The surface this nanobody covers is largely helical, with alanines, threonines and aliphatic side chains lying beside a glutamate. It belongs to 5-carboxymethyl-2-hydroxymuconate isomerase from Rhodobacterales.

Target sequence: MPQADFSYSSQLTLDASAILATIETVVSAIDSGAGQCKGRAHPIKDTHHTHALLRLRMLNKPHRDDAFMQALLAELQTALTPLIPSPCILGIELGFLEPHYASTTLD

Starting nanobody: QLQLVESGGGLVQAGGSMRLSCAASGTYFILLMGWHRQAPGKQRELVAKILTGYTSYDDSVKGRFTISRDNTKNTVYLQMNSLKVEDTAVYYCAADFIDNGVYRYWGQGTQVTVSS

Structure prediction before any mutation:
Amino acid sequence: MPQADFSYSSQLTLDASAILATIETVVSAIDSGAGQCKGRAHPIKDTHHTHALLRLRMLNKPHRDDAFMQALLAELQTALTPLIPSPCILGIELGFLEPHYASTTLD
Amino acid sequence: QLQLVESGGGLVQAGGSMRLSCAASGTYFILLMGWHRQAPGKQRELVAKILTGYTSYDDSVKGRFTISRDNTKNTVYLQMNSLKVEDTAVYYCAADFIDNGVYRYWGQGTQVTVSS
């Protein structure tokens, strides 16, 4: 279950729901075994410079090698760029969840 | 709203080629496009999909089918070469678009029949 945190300067006018859905669509298209991408958007009132950052963490699996992660990074960059107003510096960081991670469904 | 119009299906002999087209009407940003097929008595299955630059194929069609898109026309294509009788199915276009979320729309389907 990928975890997505999208933080952005609150003066940016953007559709956070569309951005989160786009992240999930890109991940699911490239990695059919990823499952639901748990996304959240953080409008930040006070930022030094105008910027946005996506931190995407996923389980470490053998098929998620450097080449796979670089391809995913490139596709996320291409898909998100038109959804974010300019001027803005967009950072995207891909990583792995720590080994001691649990996901529980509460009904 | 978004409409998907497939064209290019029909009857073809085994070993032949066929090109399917699917045009999306409207002004929405279309993120993911793809082709699915449903053979008689089977469930609908993914054949090929295309994101912005990323493509993916079902193993049964790799090397024979090529998906491409023309973003200026919001159109996706499926070039099908070396067709087999097993490729006989109704082929459906799918598109995911962005509008305060991501939504999937389906075309009506186009019949592809491969005769031996």

Every structure and outcome here is computed rather than measured, with each effect judged by comparing predicted interfaces. Each mutant edits the baseline, meaning the best nanobody so far, and is compared with it. Numbering runs sequentially along each chain and follows no antibody scheme.

Q: What does Leu51Tyr, in CDR2, do to binding?

A: It is predicted to impair binding severely. Leu51 rests against target Val26, Ala29, Ile30 and Glu75, bridging two helices. With tyrosine there is no reliable pose, perhaps because the ring fits this mostly nonpolar spot poorly.

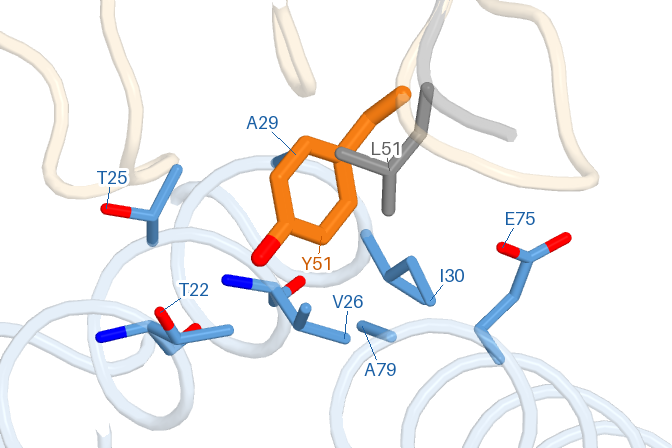
Leu51Tyr is laid onto the baseline pose, with the old side chain gray, the new one orange and target residues, including Val26, Ala29, Ile30 and Glu75, blue. These views use one predicted model apiece and draw its polar contacts as dashes; the description keeps to bonds found in a majority of the models.

Q: Might Val102Ile, in CDR3, make this a weaker binder?

A: Not weaker, just about equivalent in the prediction. Isoleucine keeps valine's contact with target Ala21 and reaches target Thr22, while binder Tyr54 gains a hydrogen bond to the target's Ile30 backbone. These additions bring no clear benefit, so valine stays.

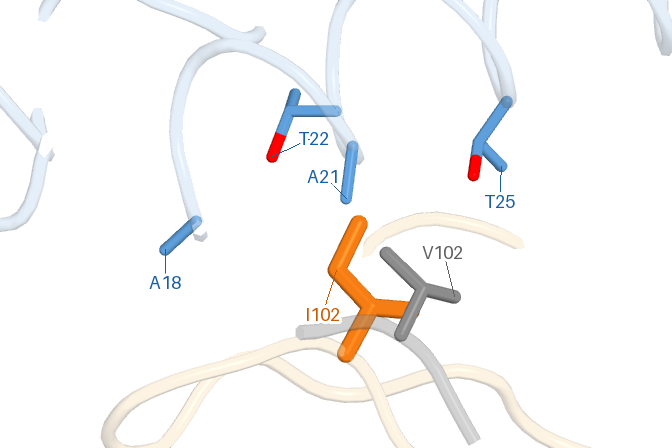
Val102Ile is shown with target Ala18, Ala21, Thr22 and Thr25.

Q: Does Lys49Trp, in CDR2, reduce binding?

A: Yes, predicted binding falls sharply. Lys49 lies against target Ala29 and hydrogen-bonds to its backbone, whereas the mutant cannot be placed with confidence. A rigid indole probably cannot stand in for a flexible chain tipped with an amine.

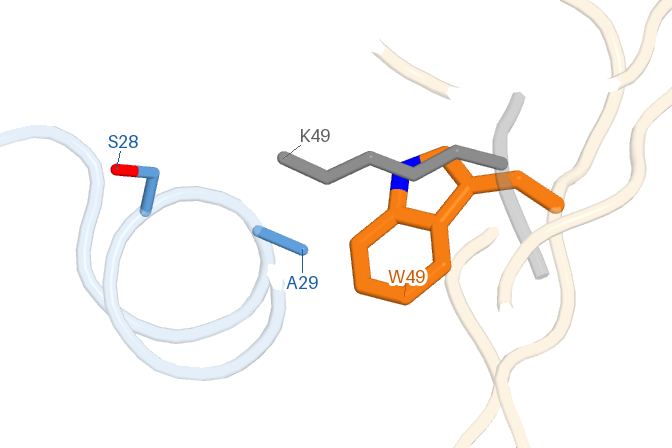
Lys49Trp is shown with target Ser28 and Ala29.

Q: Is Leu51Phe with Ile98Val a better binder, a worse one, or equivalent?

A: A far worse binder, as modelled. The baseline has Leu51 between the helices and CDR3's Ile98 on target Ala18, but the mutant has no dependable pose. Another ring at position 51 is suspect, though this pair cannot separate the edits.

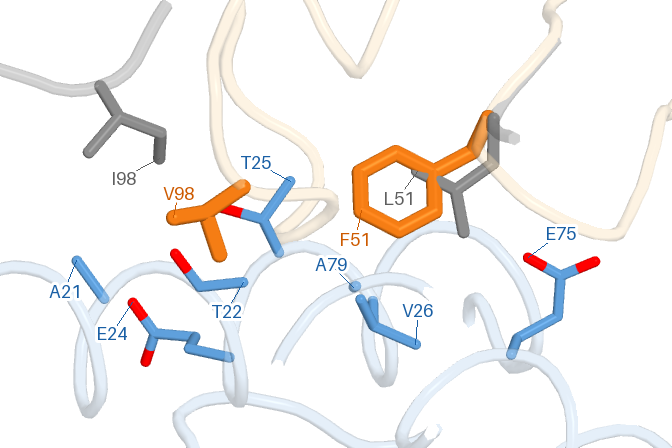
Leu51Phe and Ile98Val are laid onto the baseline pose near target Ala21, Thr22, Val26 and Glu75.

Q: What would you expect Leu31Ile, in CDR1, to do to binding strength?

A: Probably nothing much. Both isomers touch target Thr22 and Thr25, suggesting that either shape suits the threonine methyl groups. Binder Leu32 loses its contact with target Ala29 at no evident cost. The baseline keeps Leu31.

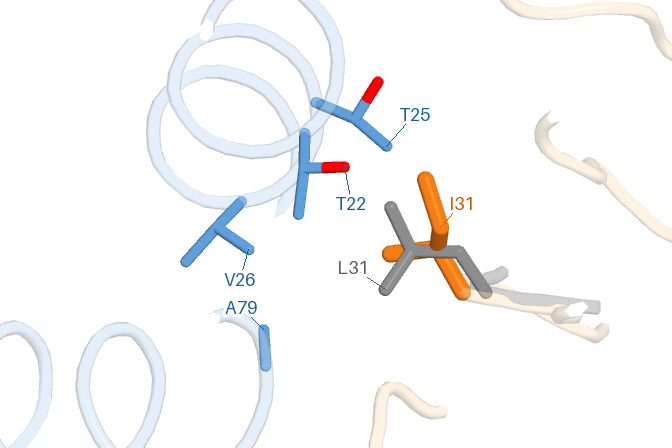
Leu31Ile appears beside target Thr22, Thr25, Val26 and Ala79.

Q: How does Leu32Arg, in CDR1, affect binding?

A: It greatly impairs predicted binding. Leu32 leans on target Ala29, and arginine leaves the pose uncertain. Since the previous mutant loses that contact harmlessly, the likelier problem is added charge and length beside a small nonpolar residue.

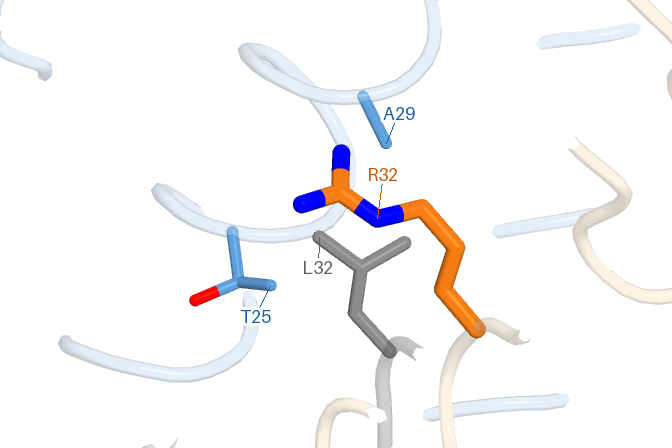
Leu32Arg appears beside target Thr25 and Ala29.

Q: Would Leu51Ile with Gly101Leu make a weaker binder?

A: Yes, a weaker one is predicted, with no trustworthy pose. Isoleucine branches closer to the backbone, which may disturb leucine's fit against target Val26 and Ile30. CDR3's Gly101 only grazes target Ala21, but leucine could restrict that loop. Either edit may be responsible.

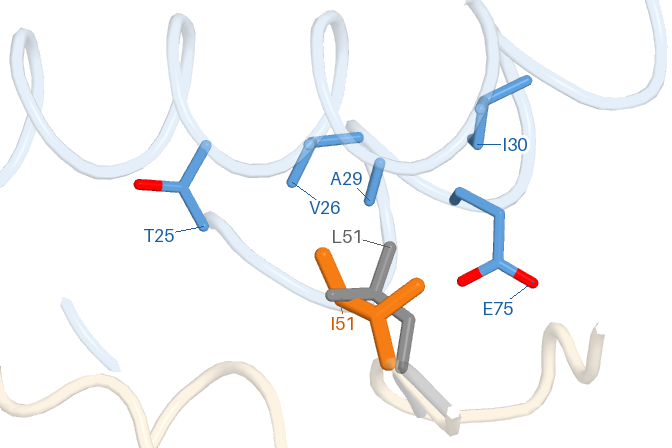
Leu51Ile is shown with target Val26, Ala29, Ile30 and Glu75.

Q: Does Leu51Trp reduce binding to the target?

A: Yes, the computed loss is large. Leucine's contacts across the two helices give way to an unresolved pose. Tryptophan is hydrophobic too, so shape appears to matter here as well as greasiness.

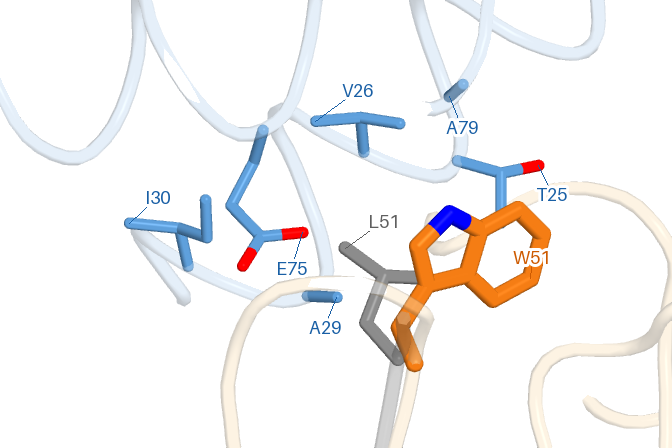
Leu51Trp is laid onto the baseline pose among target Val26, Ala29, Ile30 and Glu75.

Q: How would you rate Gly53Arg, in CDR2: better, worse or equivalent?

A: Better, by prediction. Glycine offers only a backbone hydrogen bond to target Glu75. Arginine keeps it and adds hydrogen bonds to target Thr78 and the target's Ala74 backbone. Its long side chain, rich in donors, plausibly helps by reaching polar groups that glycine cannot. This mutant becomes the baseline.

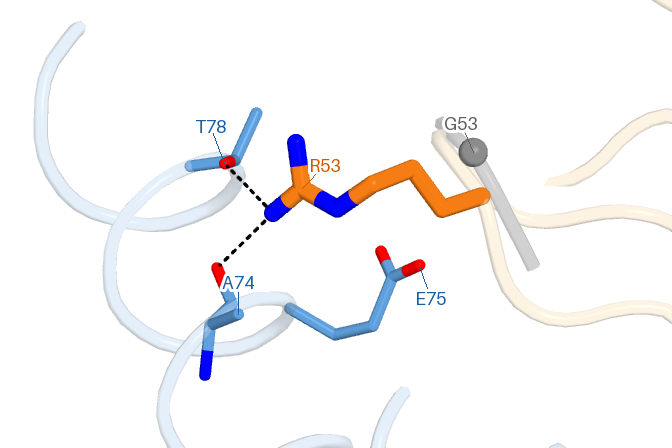
Gly53Arg is shown with target Ala74, Glu75 and Thr78.

Q: What, if anything, should Asp99Glu with Asn100Gly do to binding?

A: Little or nothing is expected. Both CDR3 residues sit at the rim. Asp99 brushes target Asp15 and Ala18, and glutamate finds no lasting partner. Position 100 skims target Asp15, Ser17 and Ala18 with or without a side chain. The baseline is unchanged.

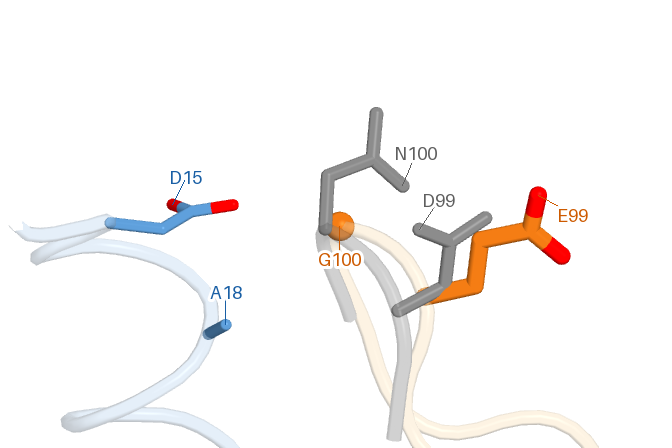
Asp99Glu and Asn100Gly appear near target Asp15 and Ala18.

Q: What does Lys49Tyr with Thr52His do to binding?

A: It badly impairs modelled binding. In the baseline, Lys49 bonds to the target's Ala29 backbone, while CDR2's Thr52 touches target Thr78 and hydrogen-bonds to target Glu75 through both backbone and side chain. With two rings substituted, no convincing pose emerges, and the blame cannot be divided.

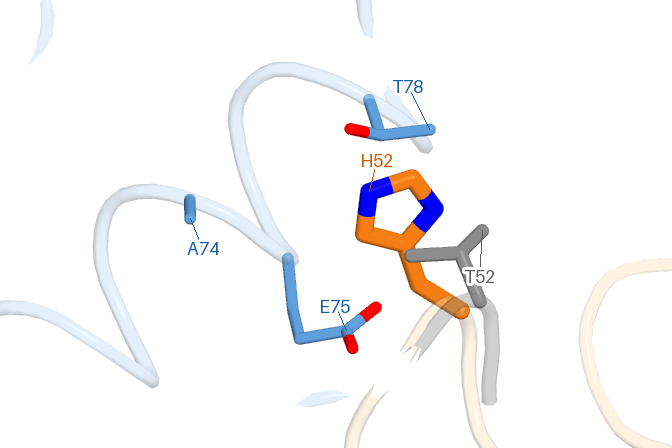
Thr52His is laid onto the baseline pose beside target Ala74, Glu75 and Thr78.

Q: Could you tell me whether Thr52Tyr alone makes a weaker binder?

A: Yes, a much weaker one in the prediction, again without a reliable pose. Tyrosine retains a hydroxyl but holds it far from the backbone. The space beside target Glu75 and Thr78 seems better suited to compact threonine.

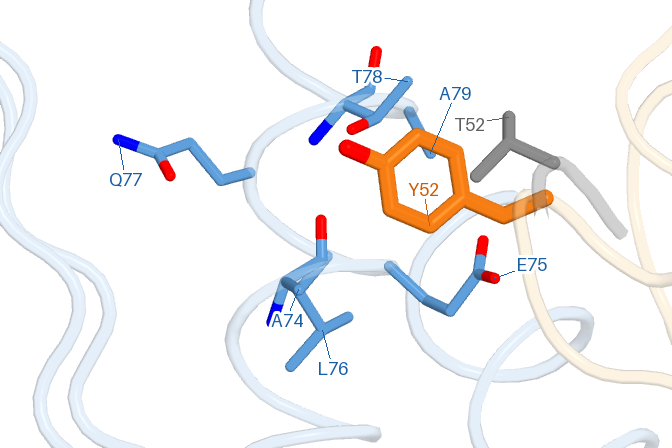
Thr52Tyr is laid onto the baseline pose along target Ala74 through Ala79.

Q: Does Phe29Tyr with Asn100Gly reduce binding?

A: No, it increases predicted binding. CDR1's Phe29 lies against target Ala79 and Pro82. Tyrosine covers target Pro82 and Leu83 and hydrogen-bonds to the target's Ala79 backbone, while position 100 remains peripheral. The new hydroxyl is an appealing explanation, but neither edit is tested alone. Both enter the baseline.

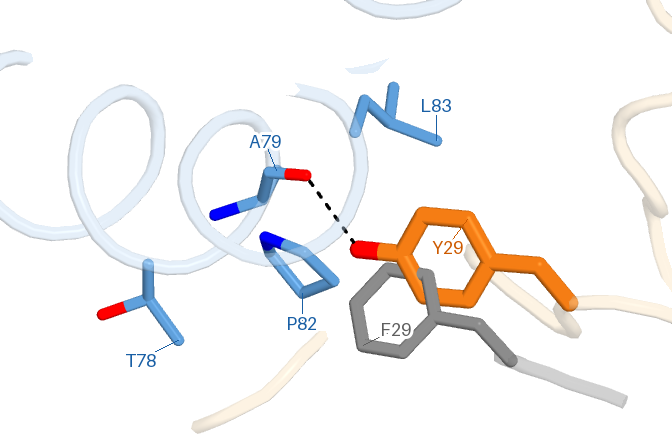
Phe29Tyr is shown with target Thr78, Ala79, Pro82 and Leu83.

Q: Is Ile98Val on its own better, worse or equivalent?

A: Better, as computed. In this baseline Ile98 touches target Thr22, whereas valine meets target Leu83. The smaller side chain may settle more comfortably against that nonpolar partner. Valine is carried forward, and its result points toward Leu51Phe as the trouble in their earlier pairing, although the baseline differs.

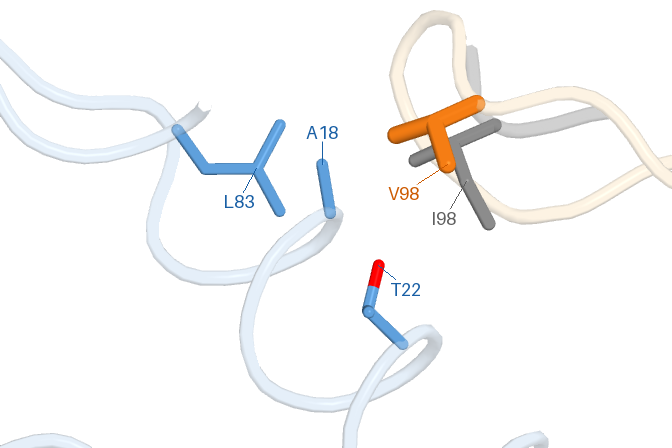
Ile98Val is shown with target Ala18, Thr22 and Leu83.

Q: What would you expect Leu51Tyr to do to binding in this baseline?

A: Probably weaken it. This time tyrosine is placed against the same target residues as leucine, but its neighbours suffer. Binder Leu31 loses target Ala79, binder Leu32 loses target Ala29, and binder Lys49 loses its bond to the target backbone. The ring may be nudging the surfaces apart, and leucine stays.

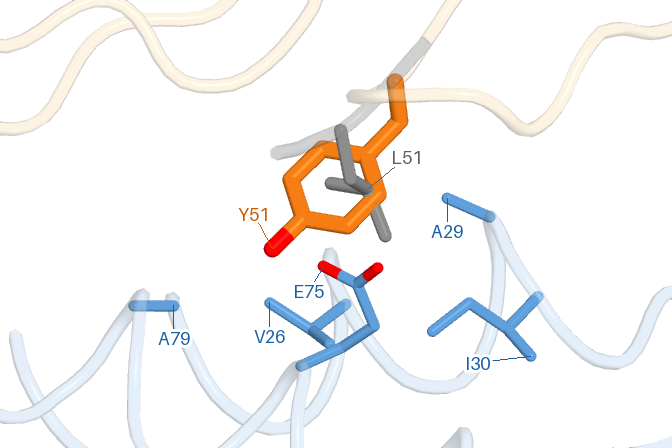
Leu51Tyr appears among target Val26, Ala29, Ile30, Glu75 and Ala79.

Q: How does Thr52Gly with Arg53Tyr affect binding?

A: It is predicted to impair binding heavily. Gly52 makes no stable contact and Tyr53 merely grazes target Thr78, so this pair's hydrogen bonds to target Ala74, Glu75 and Thr78 vanish. Binder Leu32, Leu51 and Val98 also lose target Ala29, Ile30 and Leu83, respectively. Together, Thr52 and Arg53 appear to steady the wider interface.

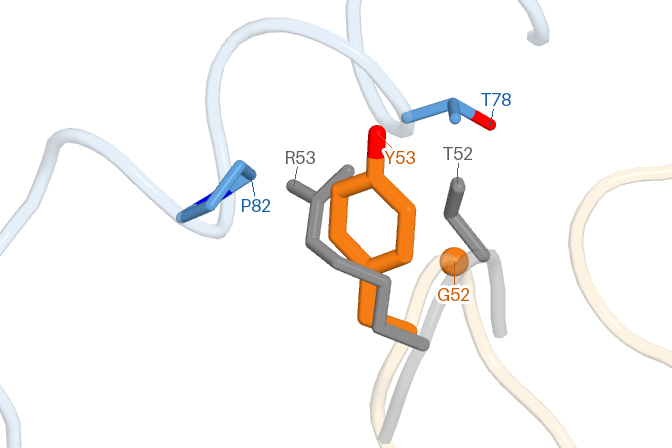
Thr52Gly and Arg53Tyr are shown near target Thr78 and Pro82, with the baseline laid onto the mutant's pose.

Q: Might Tyr29Pro with Tyr54Leu make a weaker binder?

A: Yes, far weaker as modelled. Proline loses the bond to target Ala79 and scarcely reaches target Pro82 and Leu83. In CDR2, Leu54 keeps tyrosine's contacts with target Ile30 and Glu75 and adds target Ala71, but lacks the hydrogen bond to the Ile30 backbone. Binder Lys49 and Arg53 also lose their bonds to target Ala29 and Thr78, respectively. Removing either tyrosine could contribute.

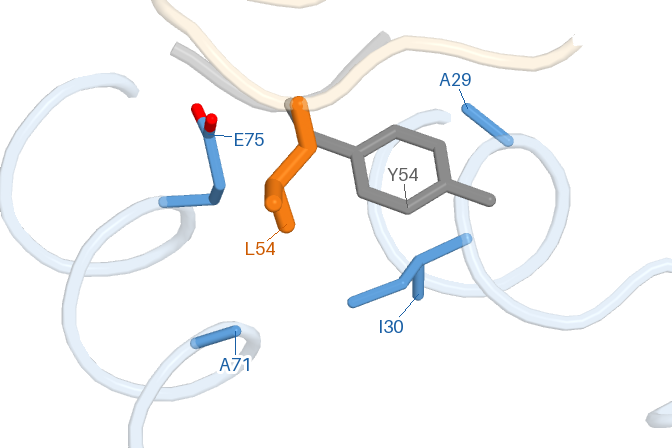
Tyr54Leu is shown with target Ala29, Ile30, Ala71 and Glu75.

Q: Does Tyr54Lys reduce binding?

A: Yes, it reduces predicted binding. Lysine still touches target Glu75 and keeps the backbone hydrogen bond to it, but no salt bridge appears. Both the packing and the hydrogen bond with target Ile30 are lost, suggesting that a positive charge is no substitute for the ring and its hydroxyl. Tyr54 stays.

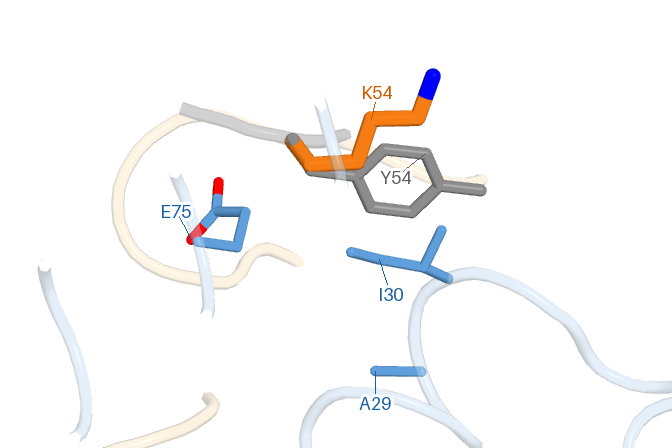
Tyr54Lys is shown with target Ala29, Ile30 and Glu75.

The best design overall carries Phe29Tyr, Gly53Arg, Ile98Val and Asn100Gly. It is predicted to bind far better than the start, and its interface is modelled with confidence.

Final nanobody: QLQLVESGGGLVQAGGSMRLSCAASGTYYILLMGWHRQAPGKQRELVAKILTRYTSYDDSVKGRFTISRDNTKNTVYLQMNSLKVEDTAVYYCAADFVDGGVYRYWGQGTQVTVSS

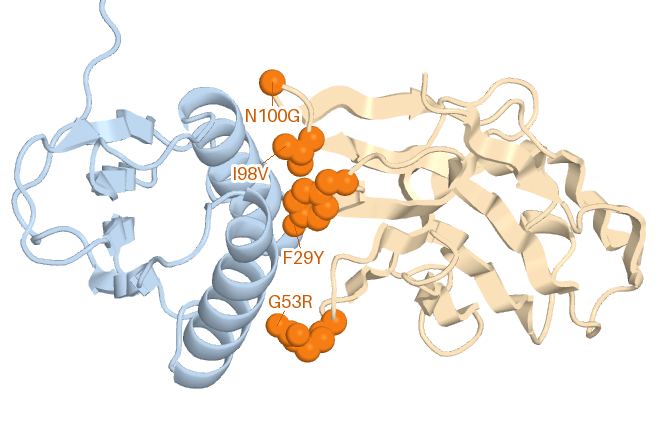
The whole final complex shows the target in pale blue and the binder in pale orange, with side chains that differ from the start as orange spheres.

For this target, the predictions favor an interface centred on CDR2. They prefer leucine at binder position 51, between the helices, and lysine at 49 to reach the target's Ala29 backbone. Around target Glu75 and Thr78, they favor compact threonine at binder position 52 and a long hydrogen-bond donor, arginine, at 53, with tyrosine at 54 engaging target Ile30.

The other loops supply mostly nonpolar support. The favored binder has Tyr29 over target Ala79, Pro82 and Leu83, leucine or isoleucine at 31, leucine at 32, valine at 98, and valine or isoleucine at 102. Positions 99 and 100 lie at the rim and tolerate the edits tried.

The predictions argue against aromatic rings at binder positions 49, 51 and 52, arginine at 32 and lysine at 54. They also disfavor the paired replacements tried for Thr52 and Arg53, and for Tyr29 and Tyr54. Overall, they favor closely fitting aliphatic side chains, flanked by donors that reach the target's backbone.